The target was the type II secretion system pilot lipoprotein GspS from Pantoea.

Target sequence: MLLCHKIKATVILCSLILSGCETPRHDVPDSHTQRQQLAALIASANWLRDRCHRLDIPAQPKIIAHALAQAKEKGWEMKNIKPQKLQQDIQTRYQAISDDEMTTVNKCGALNRASAPFLQGINR

Starting binder sequence: MSEEVKKLIEEIEKLKKELPKELASSNLPSYLEDIIDFYLEILDYYLDALEDILERNGDPNSEEYKEAKRKYEEAYKDWKKYKEKIKELEKKQ

Structure prediction before any mutation:
Amino acid sequence: MLLCHKIKATVILCSLILSGCETPRHDVPDSHTQRQQLAALIASANWLRDRCHRLDIPAQPKIIAHALAQAKEKGWEMKNIKPQKLQQDIQTRYQAISDDEMTTVNKCGALNRASAPFLQGINR
Amino acid sequence: MSEEVKKLIEEIEKLKKELPKELASSNLPSYLEDIIDFYLEILDYYLDALEDILERNGDPNSEEYKEAKRKYEEAYKDWKKYKEKIKELEKKQ
């Protein structure tokens, strides 16, 4: 039985801790900012796989799952990440990478360097 | 709260204030900045977790604190490595 009725404030905090880490005192970015950051990571991983010979990077569904797992670890609420809007943002960021004037070799270098912490553990 | 714990909290607060400055002078395409901002948010989250743990239990030897500290240190080490590489890209533009 839950203790919701008696110690609502304390039990709620404890329940949030028990069901997963609640965000500490850190201010969480709004949902638009969250989607933009996730979209940049996912699009970069897609671009690395498609254009930089990173064949070890899996298909997009697994990249998305990995990105959402990292967002959850940061205390972001998954319900704030609307799948349809995330897909649109991924496509927009992928196009932005493609349209950037940097050479493919330099884009691959930059994306590999910037994405490396994110890509760690993606095939586990 | 012990004097040791007070000093740790003060150190954590200092580190949190320095994080935004690590990217302040970048001149990168926005898609690279968004990736880096995500990474800096991870660092800030772990620093917040370290501070919250100390404020709740006052024990820097707890397993909860040690795990959060390990995650922060691991993430920071990776960030330092890539920060140097990213600065090289700014010079080539």

All structures and effects on binding described here were computed predictions, not measurements.

## Step 1: K85→E

Variant K85→E behaved as a greatly improved binder in the prediction. The starting design had no reliable docked position, whereas E85, on the binder's third helix, packed against target R113 and formed a salt bridge with it. Reversing the charge probably turned repulsion into attraction. This variant became the baseline.

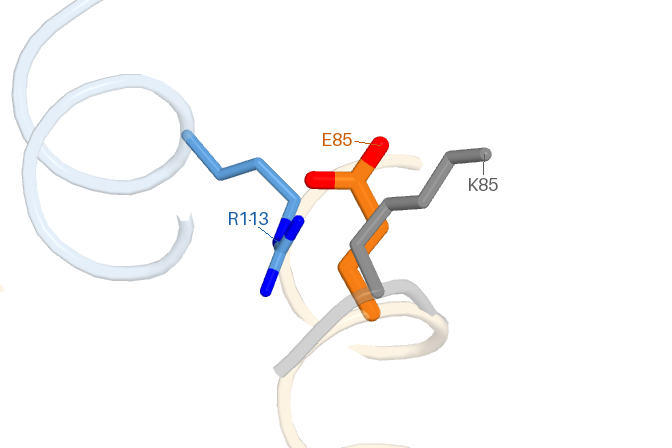
K85→E beside target R113, with the old side chain in gray, the new one in orange and target residues in blue. The close-ups each come from a single predicted structure, whose polar contacts are dashed; a bond that most other predictions lack is treated as absent in the text.

## Step 2: Y39→N

According to the prediction, Y39→N made the binder worse at holding the target. Y39, on the second helix, had packed on target A114 and P117 and hydrogen-bonded to the backbone of A114 and F118. Asparagine kept only the bond to A114, and the binder shifted. The lost ring packing may have mattered in this setting. The baseline stood.

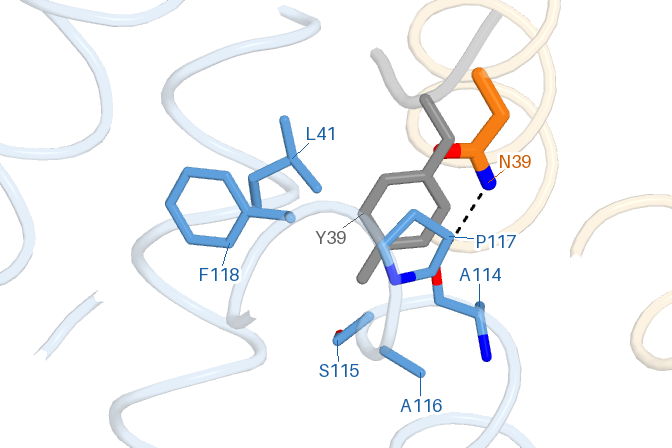
Y39→N near target A114, P117 and F118.

## Step 3: L32→I

When L32→I was introduced, the computed verdict for binding was improvement. Leucine, on the second helix, had only grazed target A110, L111 and A114, but isoleucine packed against them as the binder repositioned. Its branched shape apparently suited this nonpolar patch better. Binder Y82 also gained a hydrogen bond to the target A114 backbone. The mutation was kept.

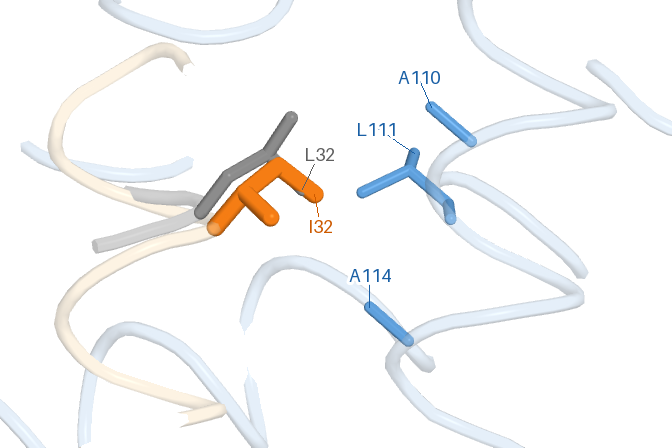
L32→I beside target A110, L111 and A114.

## Step 4: L89→I

L89→I was expected to strengthen the complex. Both side chains packed from the third helix onto target A110 and R113, while the binder shifted and its F38 lost a backbone hydrogen bond to target K74. These contacts did not explain the gain. I89 joined the baseline.

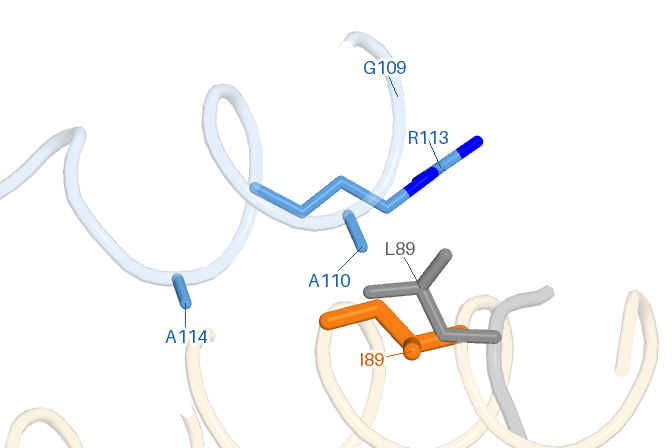
L89→I beside target A110 and R113.

## Step 5: Y82→T

Variant Y82→T behaved as a compromised binder in the prediction. From the third helix, tyrosine had packed on target A114 and P117 and hydrogen-bonded to the A114 backbone. Threonine, probably too short to do either, only brushed the surface. Contacts gained elsewhere did not compensate, and Y82 stayed.

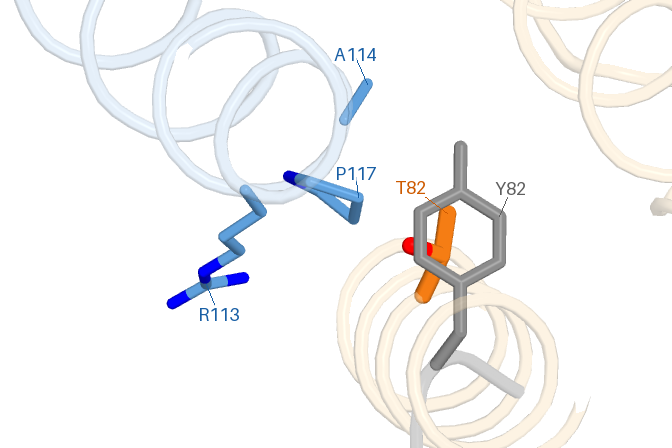
Y82→T near target R113, A114 and P117.

## Step 6: Y31→W + F38→A + E41→L

According to the prediction, Y31→W + F38→A + E41→L made the binder far worse at holding the target. Among these second-helix positions, W31 kept tyrosine's contacts and added target M102 and K107. However, F38 had lain against target Q37, L38, L41, Q70, K74 and W76, and alanine reached only L41. Binder L41 kept target W76 but lost P29 and K74. Removing the F38 ring was a plausible cause, though it was not tested alone. The baseline was retained.

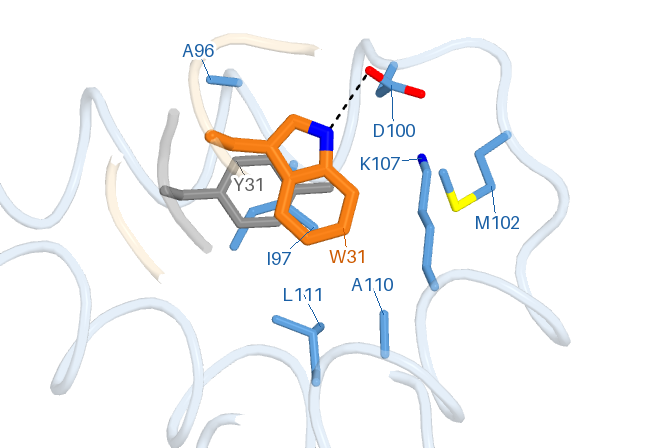
Y31→W among target I97, D100, M102, K107 and L111.

## Step 7: K92→Q

With K92→Q, the computed verdict for binding was essentially no change. Lysine, on the third helix, had placed its positive charge near target R113, while neutral glutamine just grazed target N106. That repulsion appeared to cost little, and the mutation was not adopted.

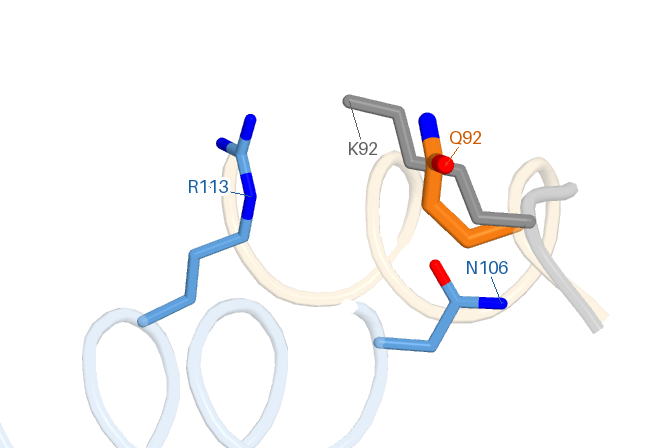
K92→Q near target N106 and R113.

## Step 8: F38→H + E41→A + I89→L

F38→H + E41→A + I89→L was expected to weaken the complex greatly, and no reliable docked position remained. Histidine made the broadly packed position 38 more polar, alanine removed the side chain that had reached target P29, K74 and W76, and leucine undid step 4. Their separate effects were unknown, and all were discarded.

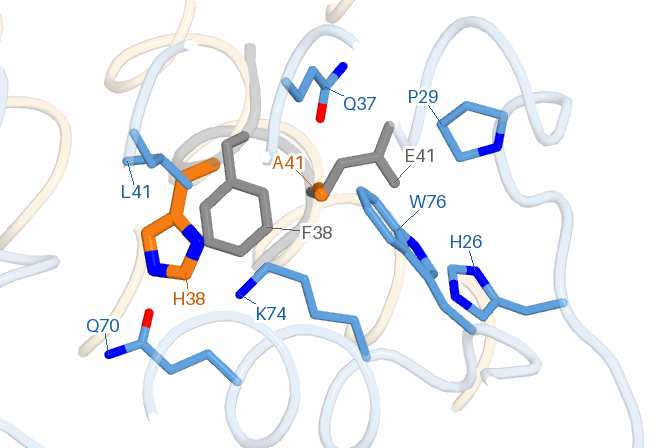
F38→H + E41→A, with the variant laid onto the earlier design's pose, near target Q37, L41, K74 and W76.

## Step 9: Y31→I + I35→V + K77→G

Variant Y31→I + I35→V + K77→G behaved as a severely compromised binder in the prediction. I31 still packed but could not form tyrosine's hydrogen bond to target D100. V35, though smaller than isoleucine, still met target A40, L41 and A114. Position 77 had no stable target contact before or after, but glycine may have destabilized the third helix. No single cause could be assigned, and the baseline stood.

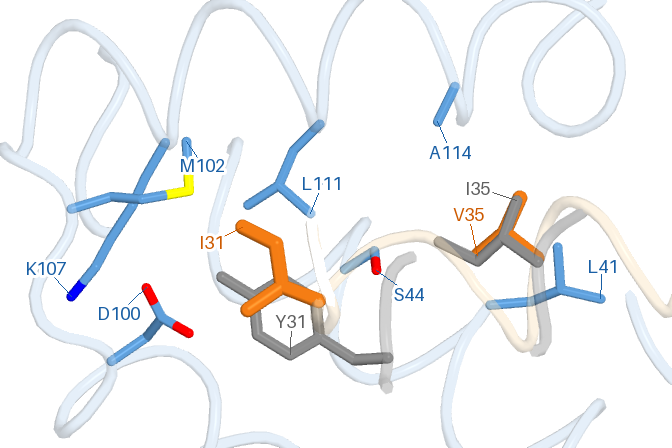
Y31→I + I35→V near target L41, D100, L111 and A114.

## Step 10: Y39→N + I42→S + E55→D

According to the prediction, Y39→N + I42→S + E55→D made the binder better at holding the target. Y39 had by now been packing only on target P117; asparagine kept that contact and added a hydrogen bond to the A114 backbone. On the same helix, S42 hydrogen-bonded to target K74, which isoleucine had merely grazed, while position 55 remained without stable contact. As the binder shifted, its E41 gained a salt bridge and its F38 a backbone hydrogen bond to K74.

This polar network may have driven the gain, although no mutation was isolated. The contrast with step 2 suggested that the value of N39 depended on its surroundings. All three mutations entered the baseline.

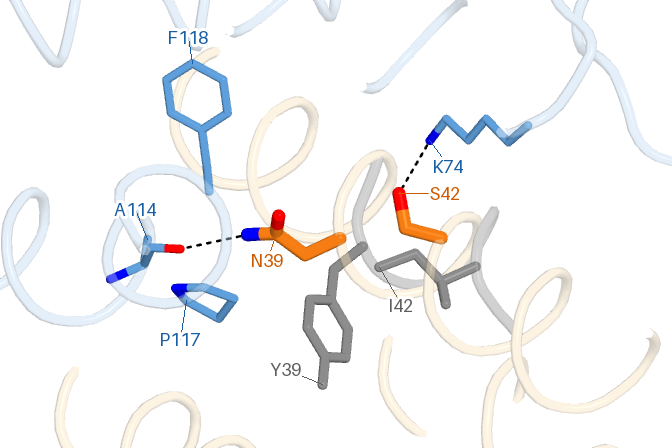
Y39→N + I42→S near target K74, A114 and P117.

## Step 11: I32→E + A49→M + Y82→F

When I32→E + A49→M + Y82→F was introduced, the computed verdict for binding was severe impairment. E32 formed a salt bridge with target R113 but lost L111, bringing charge to a nonpolar patch. M49 gave up alanine's packing on target I7, and F82 lacked the hydroxyl for bonding to the target A114 backbone. The binder shifted and lost hydrogen bonds to target R93 and D100. The set was dropped.

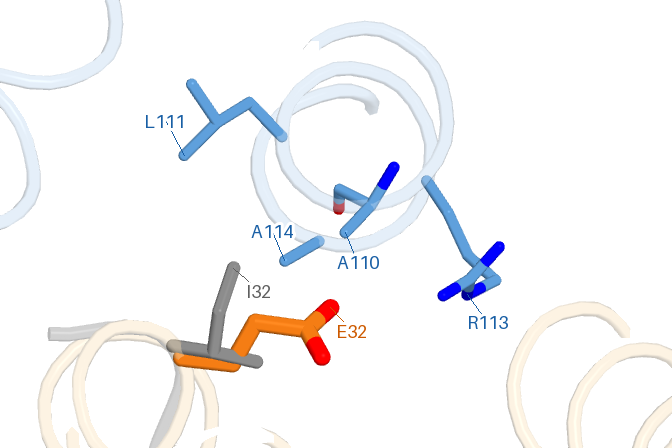
I32→E beside target A110, L111, R113 and A114.

## Step 12: S25→K + Y82→F + I89→L

S25→K + Y82→F + I89→L was expected to weaken the complex greatly. Position 25, on the first helix, made no lasting target contact either way. F82 kept target P117 but lost both the hydrogen bond and the packing at A114, and L89 lost A114 too. This loosening fitted steps 4 and 5, though the blame could not be divided. The baseline stood.

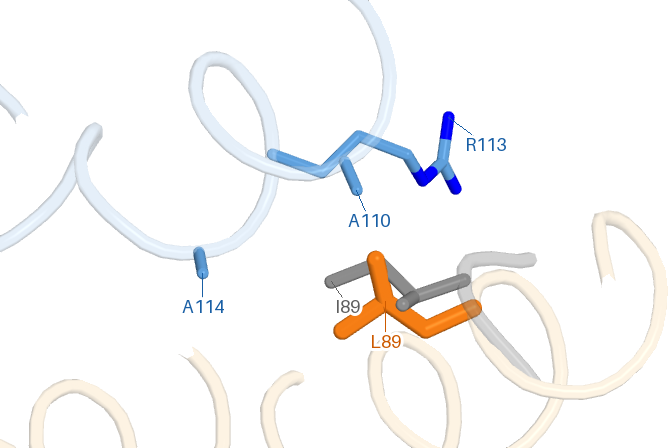
I89→L beside target A110, R113 and A114.

## Step 13: D37→E

Variant D37→E behaved much like the baseline in the prediction. Either acid, on the second helix, only brushed target Q37, so the extra length seemed to offer little. D37 stayed.

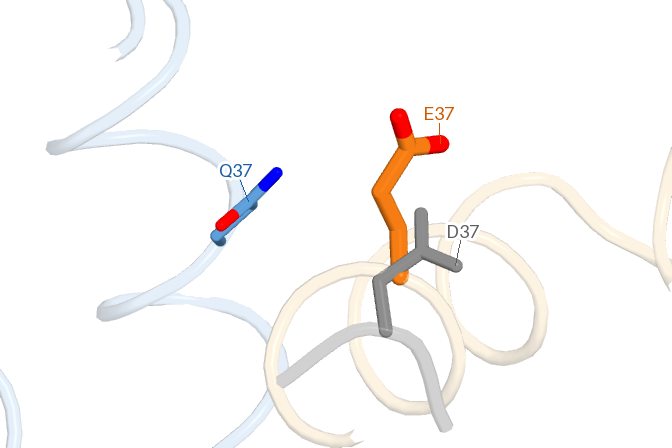
D37→E beside target Q37.

## Step 14: E85→W

According to the prediction, E85→W made the binder worse at holding the target. Tryptophan packed on target A110, R113 and A114 but gave up the salt bridge to R113. The binder shifted, losing polar links from its F38 and E41 to target K74 and from its N39 to target A114. Charge pairing seemed more valuable here than bulk, and E85 stayed.

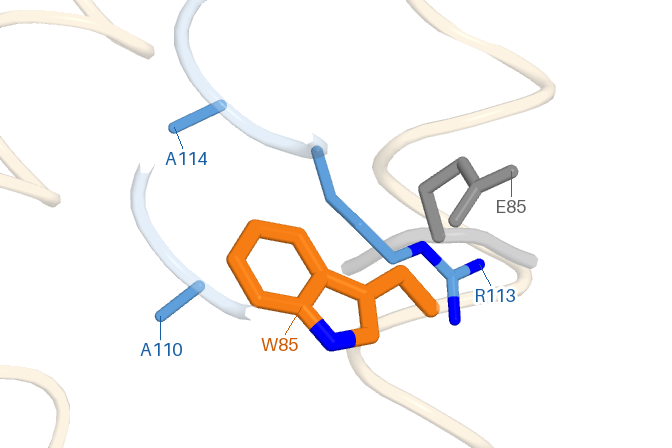
E85→W beside target A110, R113 and A114.

## Step 15: F38→M + I53→L + R56→K

With F38→M + I53→L + R56→K, the computed verdict for binding was impairment. Methionine kept the backbone hydrogen bond to target K74 but lost packing on Q70 and K74, perhaps covering the site less well than a ring. Farther along the helix, position 53 still had no stable contact, and K56 gained a salt bridge to target E22. None was carried forward.

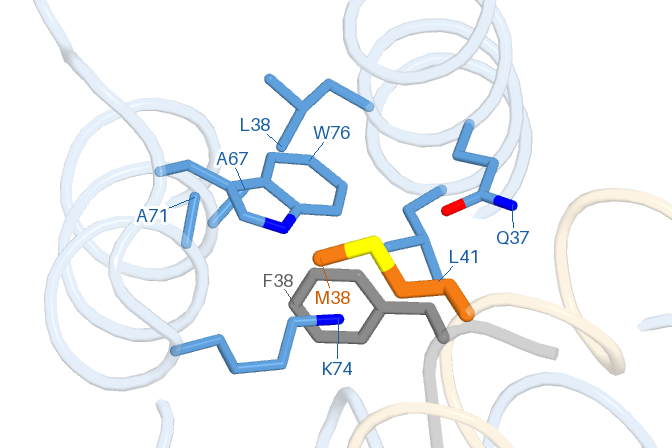
F38→M among target Q37, L41, K74 and W76.

## Step 16: P29→L + Y31→L + F38→W

P29→L + Y31→L + F38→W was expected to weaken the complex greatly. In the loop, L29 lost proline's light touch on target D100 and M102. L31 lost the hydrogen bond to target D100 and the packing on D100 and L111. W38 added target L38 and A71, but the binder shifted and its I32 left target A110 and L111. A larger ring thus did not ensure a better overall fit, and the baseline stood.

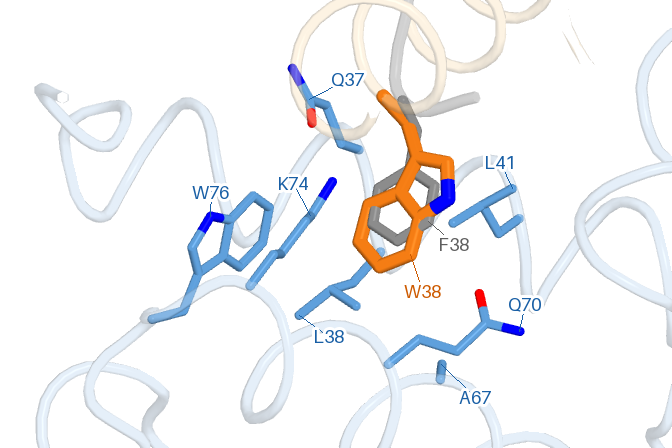
F38→W among target Q37, L38, L41, Q70, K74 and W76.

## Step 17: K71→R

Variant K71→R behaved about the same as the baseline in the prediction. Lysine, on the third helix, had no stable target contact, and arginine only grazed target C14. The position appeared peripheral, and K71 stayed.

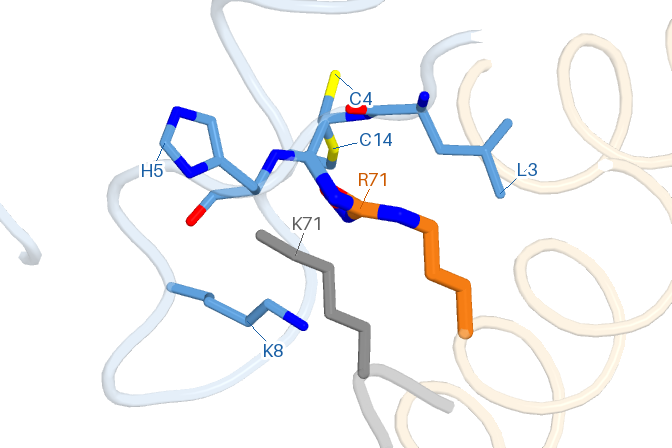
K71→R near target C14.

## Step 18: A68→R

According to the prediction, A68→R made the binder far worse at holding the target. Alanine, on the third helix, had made no stable contact, whereas arginine formed a salt bridge with target E73. The binder shifted, however: its Y82 lost the hydrogen bond to target A114, and its E88 and I89 came off target R113. The new ion pair apparently came at the expense of better contacts, and it was rejected.

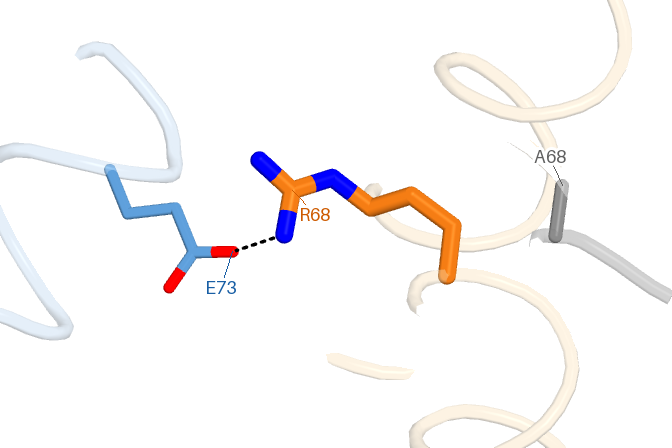
A68→R near target E73, with the old binder laid onto the new pose.

## The final design

The best design was that of step 10, carrying L32→I + Y39→N + I42→S + E55→D + K85→E + L89→I. It had a confidently modelled interface and was predicted to bind far better than the start.

Final binder sequence: MSEEVKKLIEEIEKLKKELPKELASSNLPSYIEDIIDFNLESLDYYLDALEDILDRNGDPNSEEYKEAKRKYEEAYKDWKKYKEEIKEIEKKQ

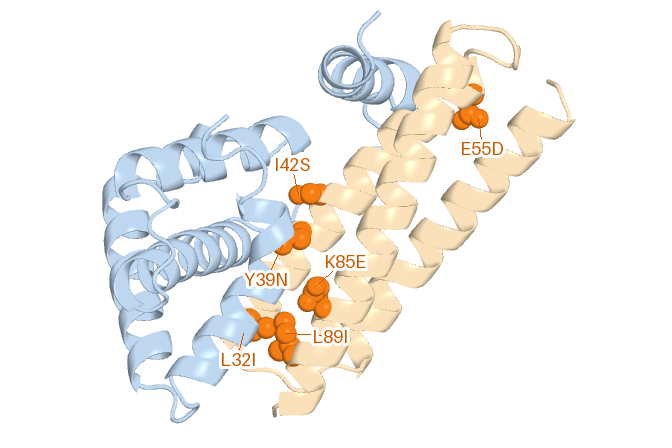
The final complex, with the target in pale blue, the binder in pale orange and side chains that differ from the start as orange spheres.

## What the target wanted

The predictions favored an interface carried by the binder's second and third helices. Single mutations supported an acid at 85 opposite target R113, isoleucine at 32 and 89 against the surface around target A110 and A114, and tyrosine at 82, which both packed on A114 and bonded to its backbone.

Evidence from combined mutations was less direct. It favored phenylalanine at 38 against target L41, K74 and W76, tyrosine at 31 for packing and a hydrogen bond to target D100, and nonpolar I35 against target A40, L41 and A114. Polar E41 and S42 suited target K74, with N39 favored only in the company of S42 and D55. Binder S30 and D34 engaged target R93, and Y45 met target E73 and K74, but these were never varied.

The predictions argued against lysine or tryptophan at 85, a short side chain at 82 and, more tentatively, replacing Y31 or F38. Extra contacts that displaced the binder from the target's R113 and A114, as with arginine at 68, were best avoided, while the substitutions tried at 37, 71 and 92 made little predicted difference.